Tuning a nanobody against phosphoribosyl-ATP pyrophosphatase

The starting design was a 115-residue nanobody (VHH) set against a largely helical face of phosphoribosyl-ATP pyrophosphatase from Metallosphaera sedula. All structures and binding outcomes here were computed, not measured. Residues are numbered sequentially along each chain, not by an antibody scheme.

Target sequence: MTDVLEELSGIIAQRLREMPEGSYTASLAKKGKGYVARKVGEEAVEVVVASLSEGRERVVSETADLIYHLLVLLAMEGISLDEVRDELRRRMK

Starting design: QLQLVESGGGLVQAGGSMRLSCAASRNIHIPYMGWHRQAPGKQRELVAKIDKYDADYADSVKGRFTISRDNTKNTVYLQMNSLKVEDTAVYYCAADTIFSKYAYWGQGTQVTVSS

Modelled complex:
């Protein structure tokens, strides 16, 4: 059974490989890593704003947007979720 | 299943204006919507796209076309000003939920610009 983050990472990888027409993920790749990194920063700010002044549903929505863009950035860097999980697990001991 | 319905196309004189609309059949989260067009004998090309913060345009339409979006209705609009004969094409709405392998596409609406 694959969790949703693994599923989404798989879709992102496929879109980066195939670059299908109409794909947002493919359009991010065409704009490049710098653009995606800025989107990550923008979504992080939106999570902060939602937390401080908007409410629970907005926090969930903006966090999902942040996670998605982080996964795109990681894929473009060639970094797997397992590398991130391993680092977090290392810090938890 | 997401369906996209375009409206607003038709015949217009060069120099004129036209507004296209595209409504999604469901009120679900759609991070990205856009317009593409295909002229006879040519490949379909991006015209404009919009996400939460940014709009992007093909060079050939910059300054003349404006994309906008009503997120409460999942509706995207394309305002086309200063139309040229070379803008004649079938215009397709596209939407990407980012969770499916492919984007969703409308059936297209014809825009014809007469000289």
């Amino acid at each position: 059974m694959t969790d949703v983050l693994e599923e989404l990472s798989g879709i992102i990888a496929q879109r980066l490989r195939e670059m299908p027409e109409g794909s947002y993920t493919a359009s991010l790749a065409k704009k490049g890593k710098g653009y995606v990194a800025r989107k990550v920063g923008e979504e992080a700010v939106e999570v902060v704003v939602a937390s401080l002044s908007e409410g629970r549903e907005r926090v969930v929505s903006e966090t999902a947007d942040l996670i998605y863009h982080l996964l795109v950035l990681l894929a473009m860097e060639g970094i797997s979720l397992d590398e991130v999980r391993d680092e977090l697990r290392r810090r938890m001991k | 299943q997401l369906q996209l319905v375009e409206s607003g196309g038709g015949l217009v004189q060069a120099g004129g204006s036209m507004r296209l609309s595209c409504a999604a059949s469901r009120n679900i989260h759609i991070p990205y919507m856009g317009w593409h067009r295909q002229a006879p004998g040519k490949q379909r090309e991006l015209v404009a796209k919009i996400d939460k913060y940014d709009a992007d345009y093909a060079d050939s339409v910059k300054g003349r076309f404006t994309i906008s979006r009503d997120n409460t209705k999942n509706t995207v609009y394309l305002q086309m000003n200063s139309l040229k004969v070379e803008d004649t094409a079938v215009y397709y709405c596209a939407a990407d939920t980012i969770f499916s392998k492919y984007a969703y596409w409308g059936q297209g609406t014809q825009v014809t610009v007469s000289s």

The binder's Y32 in CDR1, D51 in CDR2 and I98 in CDR3 gathered around target Y24. CDR2 also formed salt bridges across a charged patch that included target K31, K39, E43 and E62. In CDR3, D96 paired with target R15 and F99 rested on target L8, while framework residues R44 and W105 met the target loop at E21. Each step made one replacement in the baseline, the best design up to that point.

1. D56E in CDR2 was predicted to be neutral. Glutamate reaches one carbon farther than aspartate with the same charge, and it kept the salt bridge to target K31. The starting design remained the baseline.

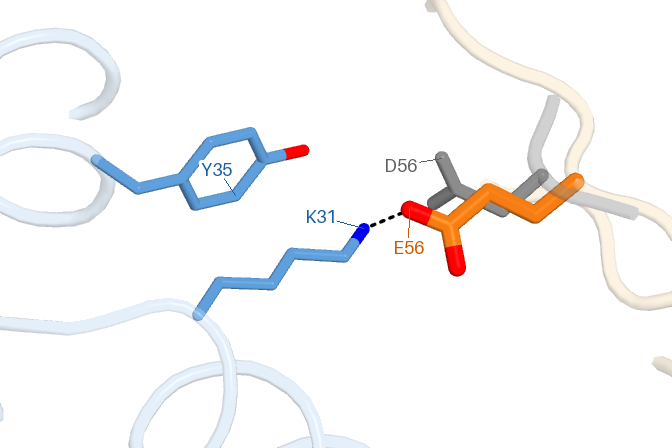
D56E beside target K31 and Y35, with the old side chain gray, the new one orange and target residues blue. Each close-up shows one of several predicted models, with close polar atoms joined by dashes; the discussion ignores those that don't recur across predictions.

2. With D51W in CDR2, predicted affinity stayed about the same. Aspartate had hydrogen-bonded to target Y24 and paired with target K39. Tryptophan instead lay against target Y24, D65 and H69 and hydrogen-bonded to target E43, while binder D54 lost its bond to target Y35. The gains may have offset the losses, and D51 stayed.

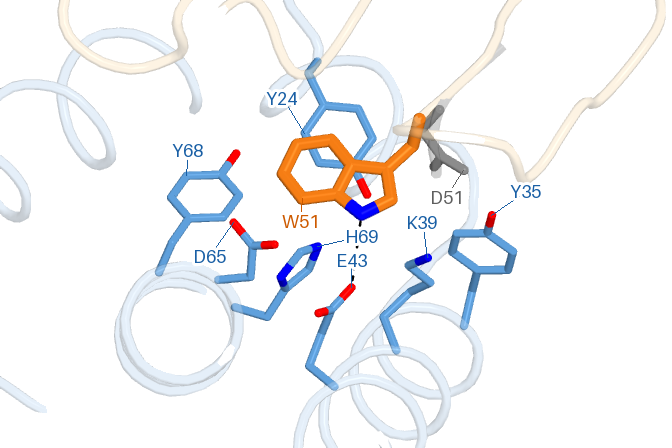
D51W among target Y24, K39, E43, D65 and H69.

3. A103G in CDR3 was expected to leave affinity much as it was. Without its methyl group, the residue came off target G22 and only grazed target R15. Binder H36 gained contact with target E21, and binder K49 lost its hydrogen bond to target S27. Alanine was retained.

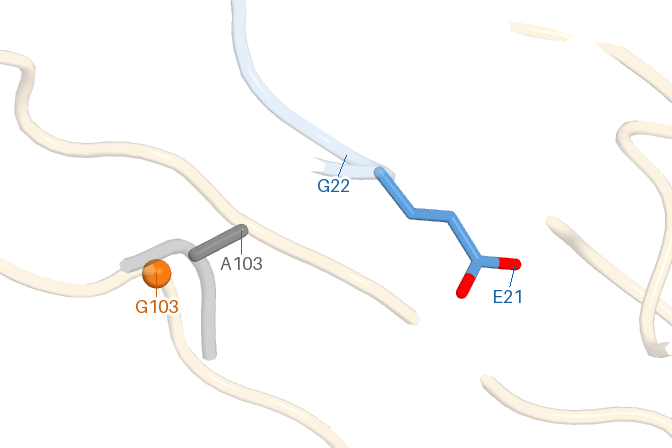
A103G next to target E21 and G22.

4. The CDR2 replacement K52R was predicted to bind about as well as the baseline. Arginine kept the salt bridges to target E43 and E62 and traded target D65 for E46, while binder D54 picked up target R38. Either side chain sat near the like-charged target R58. The baseline kept lysine.

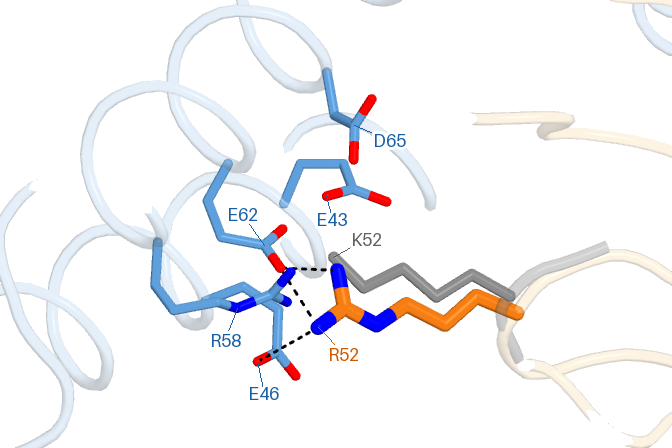
K52R with target E43, E46, R58, E62 and D65.

5. Predicted affinity decreased with D96H in CDR3. Aspartate had formed a salt bridge to target R15 and a hydrogen bond to the backbone of target Y24. The variant could not be placed reliably, so its contacts are unknown, but losing the carboxylate is a plausible cause.

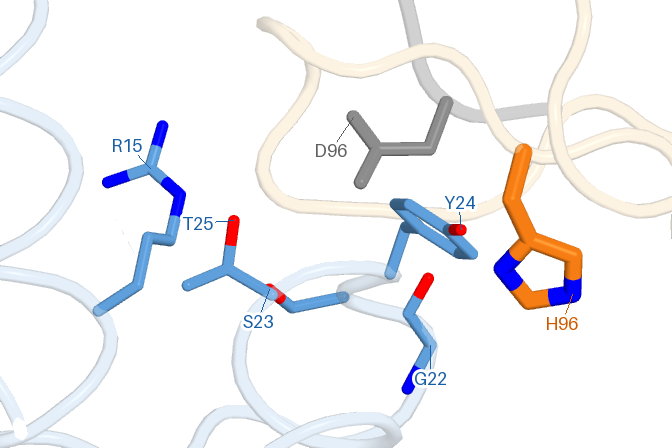
D96H near target R15, S23 and Y24.

6. D96W, at the same position, was predicted to be deleterious. It too lacked a dependable binding pose. Neither histidine nor tryptophan offers target R15 a negative charge, which suggests that this site prefers a compact acid. D96 stayed.

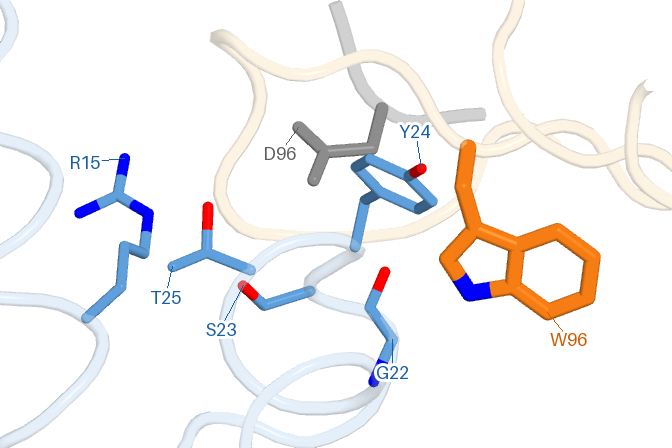
D96W near target R15, S23 and Y24.

7. Y102W in CDR3 was expected to reduce affinity sharply, and it was dropped. Tyrosine had only brushed target R15 and E18, and no trustworthy arrangement emerged for the variant. Such light contacts do not explain so large a loss.

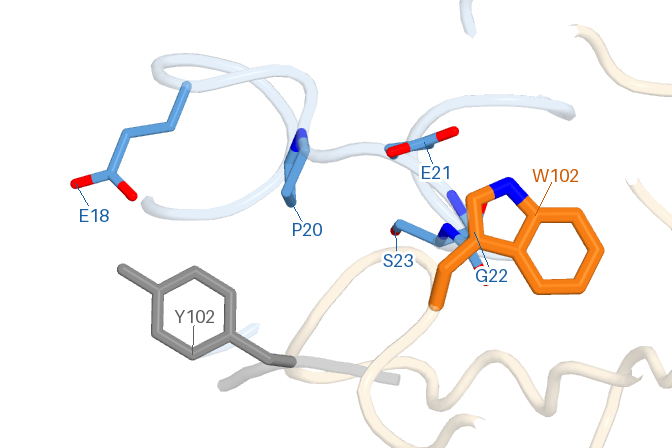
Y102W laid onto the earlier design's pose, near target E18, P20 and E21.

8. H29Y in CDR1 made little difference to predicted affinity. Histidine had scarcely reached target D65, whereas tyrosine hydrogen-bonded to it. Meanwhile, binder K49 lost its bond to target S27, perhaps cancelling the gain. H29 remained.

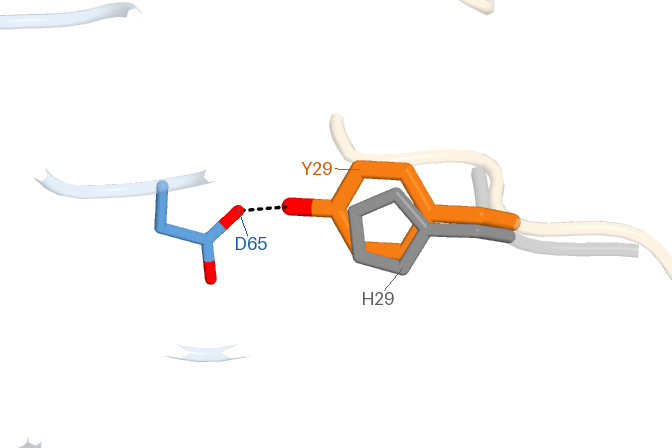
H29Y beside target D65.

9. Trimming a CDR3 side chain with F99A was predicted to be neutral. The ring's contact with target L8 gave way to a faint one with target I11. Binder Y53 gained contact with target E42, and the bond from binder K49 to target S27 disappeared. The ring seemed dispensable, though the baseline kept it.

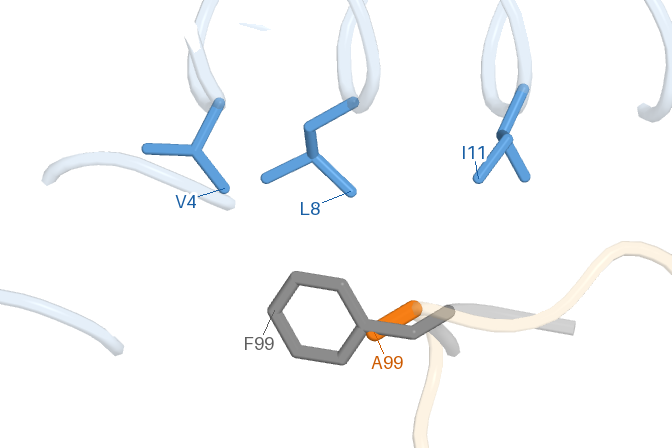
F99A facing target V4, L8 and I11.

10. With Y32N in CDR1, the design was predicted to bind far worse. Tyrosine had rested against target Y24, and the variant had no reliable placement. A small polar amide probably could not substitute for that broad ring, and Y32 stayed.

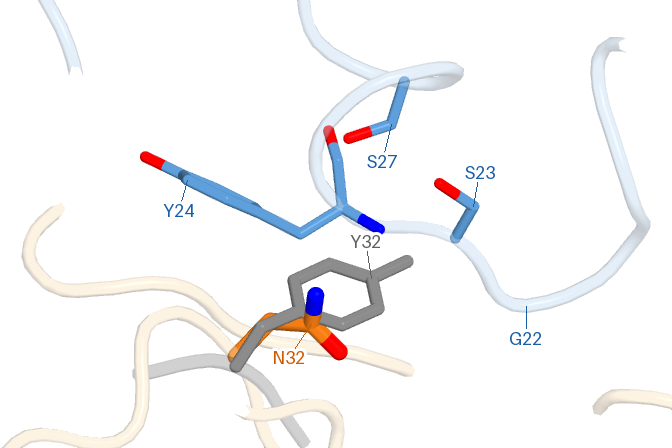
Y32N with target G22, S23, Y24 and S27.

11. Predicted affinity held steady with K101W in CDR3. Lysine had leaned on target Q14, and tryptophan spread across target G10, I11 and Q14. Binder W105, however, lost contact with target G22, possibly offsetting the wider coverage. The baseline was still the starting design.

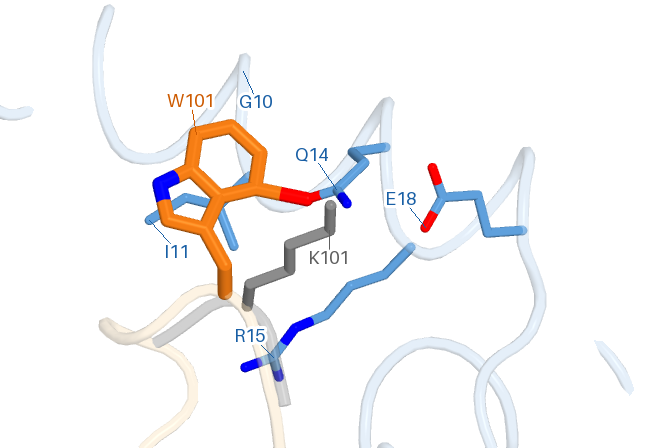
K101W along target G10, I11 and Q14.

12. K49H in CDR2 was predicted to be beneficial and entered the baseline. The residue's hydrogen bond moved from target S27 to target K31. Binder Y32 now lay against target S27, binder Y53 met target E42, and binder D54 paired with target R38. A shorter, mostly uncharged histidine may suit the neighborhood of a target lysine while letting nearby residues settle closer.

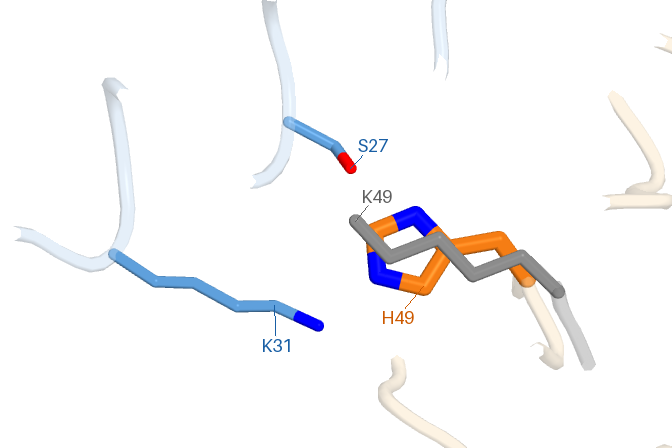
K49H beside target S27 and K31.

13. On the new baseline, K101I in CDR3 was predicted to be neutral. Lysine here only skimmed target Q14 and R15. Isoleucine nestled against target I11 and Q14, and its backbone hydrogen-bonded to target R15. Binder Y102 gained contacts with target E18 and P20, but binder D96 lost its packing against target Y24. As with tryptophan, added hydrophobic contact brought no clear predicted benefit, so K101 stayed.

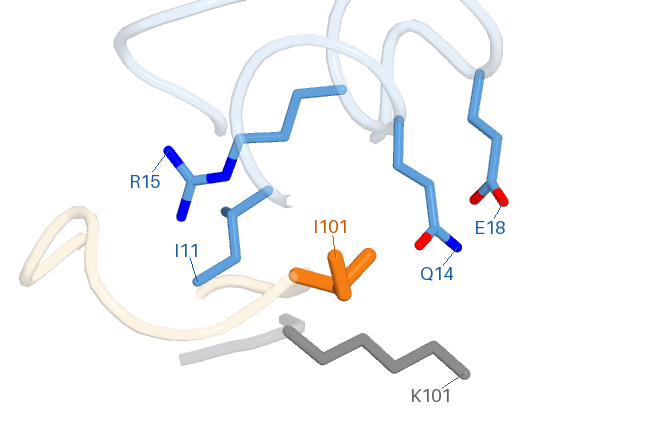
K101I with target I11, Q14, R15 and E18.

14. Predicted affinity increased with Y53R in CDR2, which was carried forward alongside K49H. Tyrosine had lain against target E42 and E46, hydrogen-bonding to the latter. Arginine formed salt bridges with both, probably a better match for this acidic stretch of helix. Binder Y32 also reached target G22, and binder K52 was no longer close to the positive target R58.

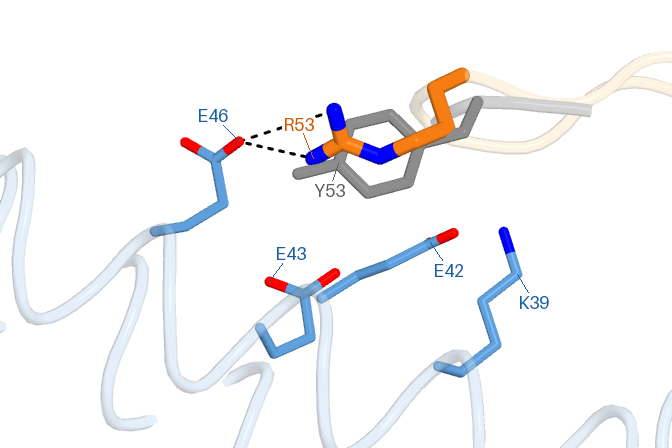
Y53R facing target K39, E42, E43 and E46.

15. The modelled interface deteriorated greatly with D51K, a charge reversal in CDR2. Lysine still touched target Y24 and found a salt bridge to target D65, but lost the hydrogen bond to target Y24 and the pairing with target K39. Binder Y32 also came away from target G22, S23 and S27. Since uncharged tryptophan had been tolerated earlier, the likelier problem was positive charge near target K39. D51 was kept.

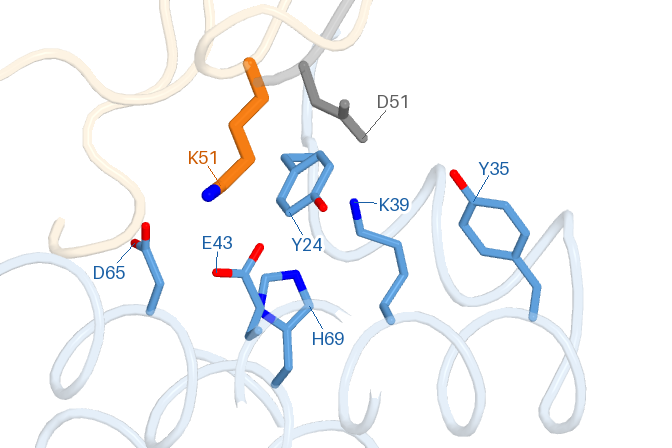
D51K among target Y24, Y35, K39 and D65.

16. Y32H in CDR1 was expected to have little effect on affinity. Histidine gave up tyrosine's contacts with target G22, S23 and S27 but stayed against target Y24, and binder K101 gained contact with target Q14. This suggests that a ring beside target Y24 mattered more than the peripheral contacts. The baseline retained tyrosine.

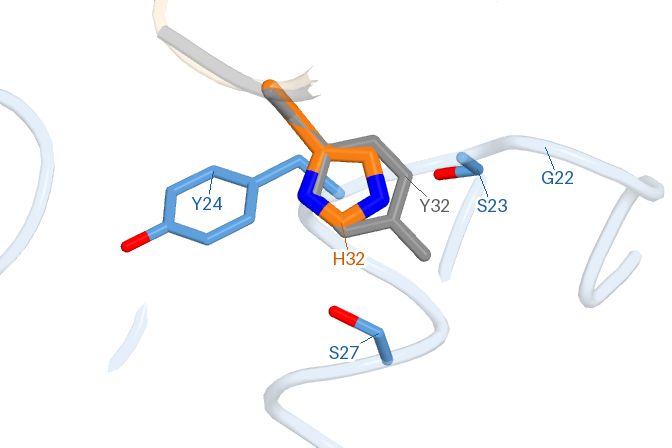
Y32H with target G22, S23, Y24 and S27.

17. With I30P in CDR1, the modelled interface improved, giving a new baseline. Isoleucine had made no consistent target contact, whereas proline tucked against target Y24, Y68 and H69. Binder R53, D54 and D96 added packing against target E42, Y35 and S23 respectively, although binder Y32 left target G22. Proline restricts the backbone and may have favored a loop shape that fits this aromatic cluster.

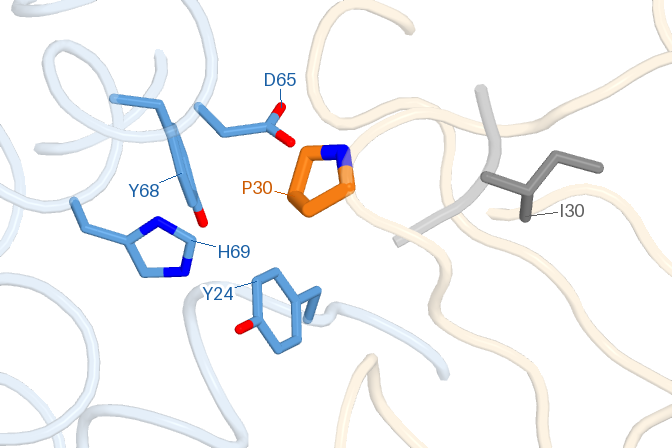
I30P near target Y24, Y68 and H69, with the old binder laid onto the new pose.

18. Y32L in CDR1 was predicted to be strongly deleterious and was not kept. Leucine still touched target Y24 but not S27, and binder P30 lost its contacts with target Y24, Y68 and H69. New contacts from binder P31 to target Y24 and binder D56 to target K31 did not compensate. Taken with asparagine and histidine, each tried on a different baseline, this points to a need for a flat aromatic ring.

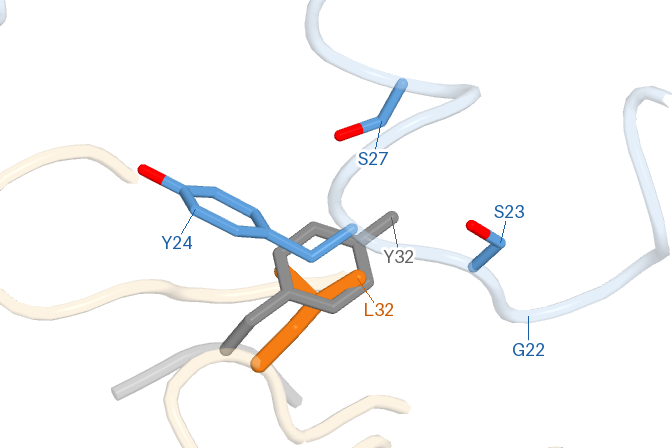
Y32L with target G22, S23, Y24 and S27.

The best design overall combined K49H, Y53R and I30P. It was predicted to bind far better than the start, and its interface was modelled with confidence.

Final design: QLQLVESGGGLVQAGGSMRLSCAASRNIHPPYMGWHRQAPGKQRELVAHIDKRDADYADSVKGRFTISRDNTKNTVYLQMNSLKVEDTAVYYCAADTIFSKYAYWGQGTQVTVSS

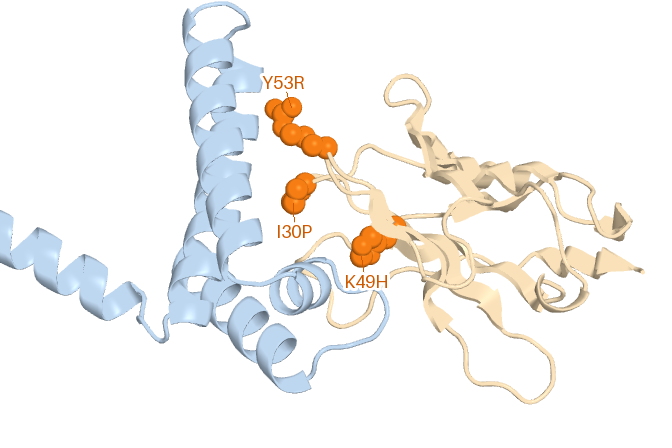
The whole final complex, with the target pale blue, the binder pale orange and the side chains that differ from the start as orange spheres.

For this target, the predictions favor a binder that surrounds target Y24, with an aromatic ring at binder position 32, proline at 30 and I98 alongside. They favor aspartate at 96, where it can reach both target R15 and the backbone of target Y24. In CDR2, they favor matching the local charge: arginine at 53 for target E42 and E46, a positive side chain at 52 for target E43 and E62, and histidine at 49 beside target K31. Binder D51 and D54 complete that pattern at target K39, although 51 also tolerated tryptophan.

The predictions argue against lysine at binder position 51, asparagine or leucine at 32, histidine or tryptophan at 96, and tryptophan at 102. The replacements tried at 29, 56, 99, 101 and 103 left predicted affinity about the same, even when they added contacts. The computed gains came from the fit around target Y24 and from suiting CDR2 to the charged residues opposite it.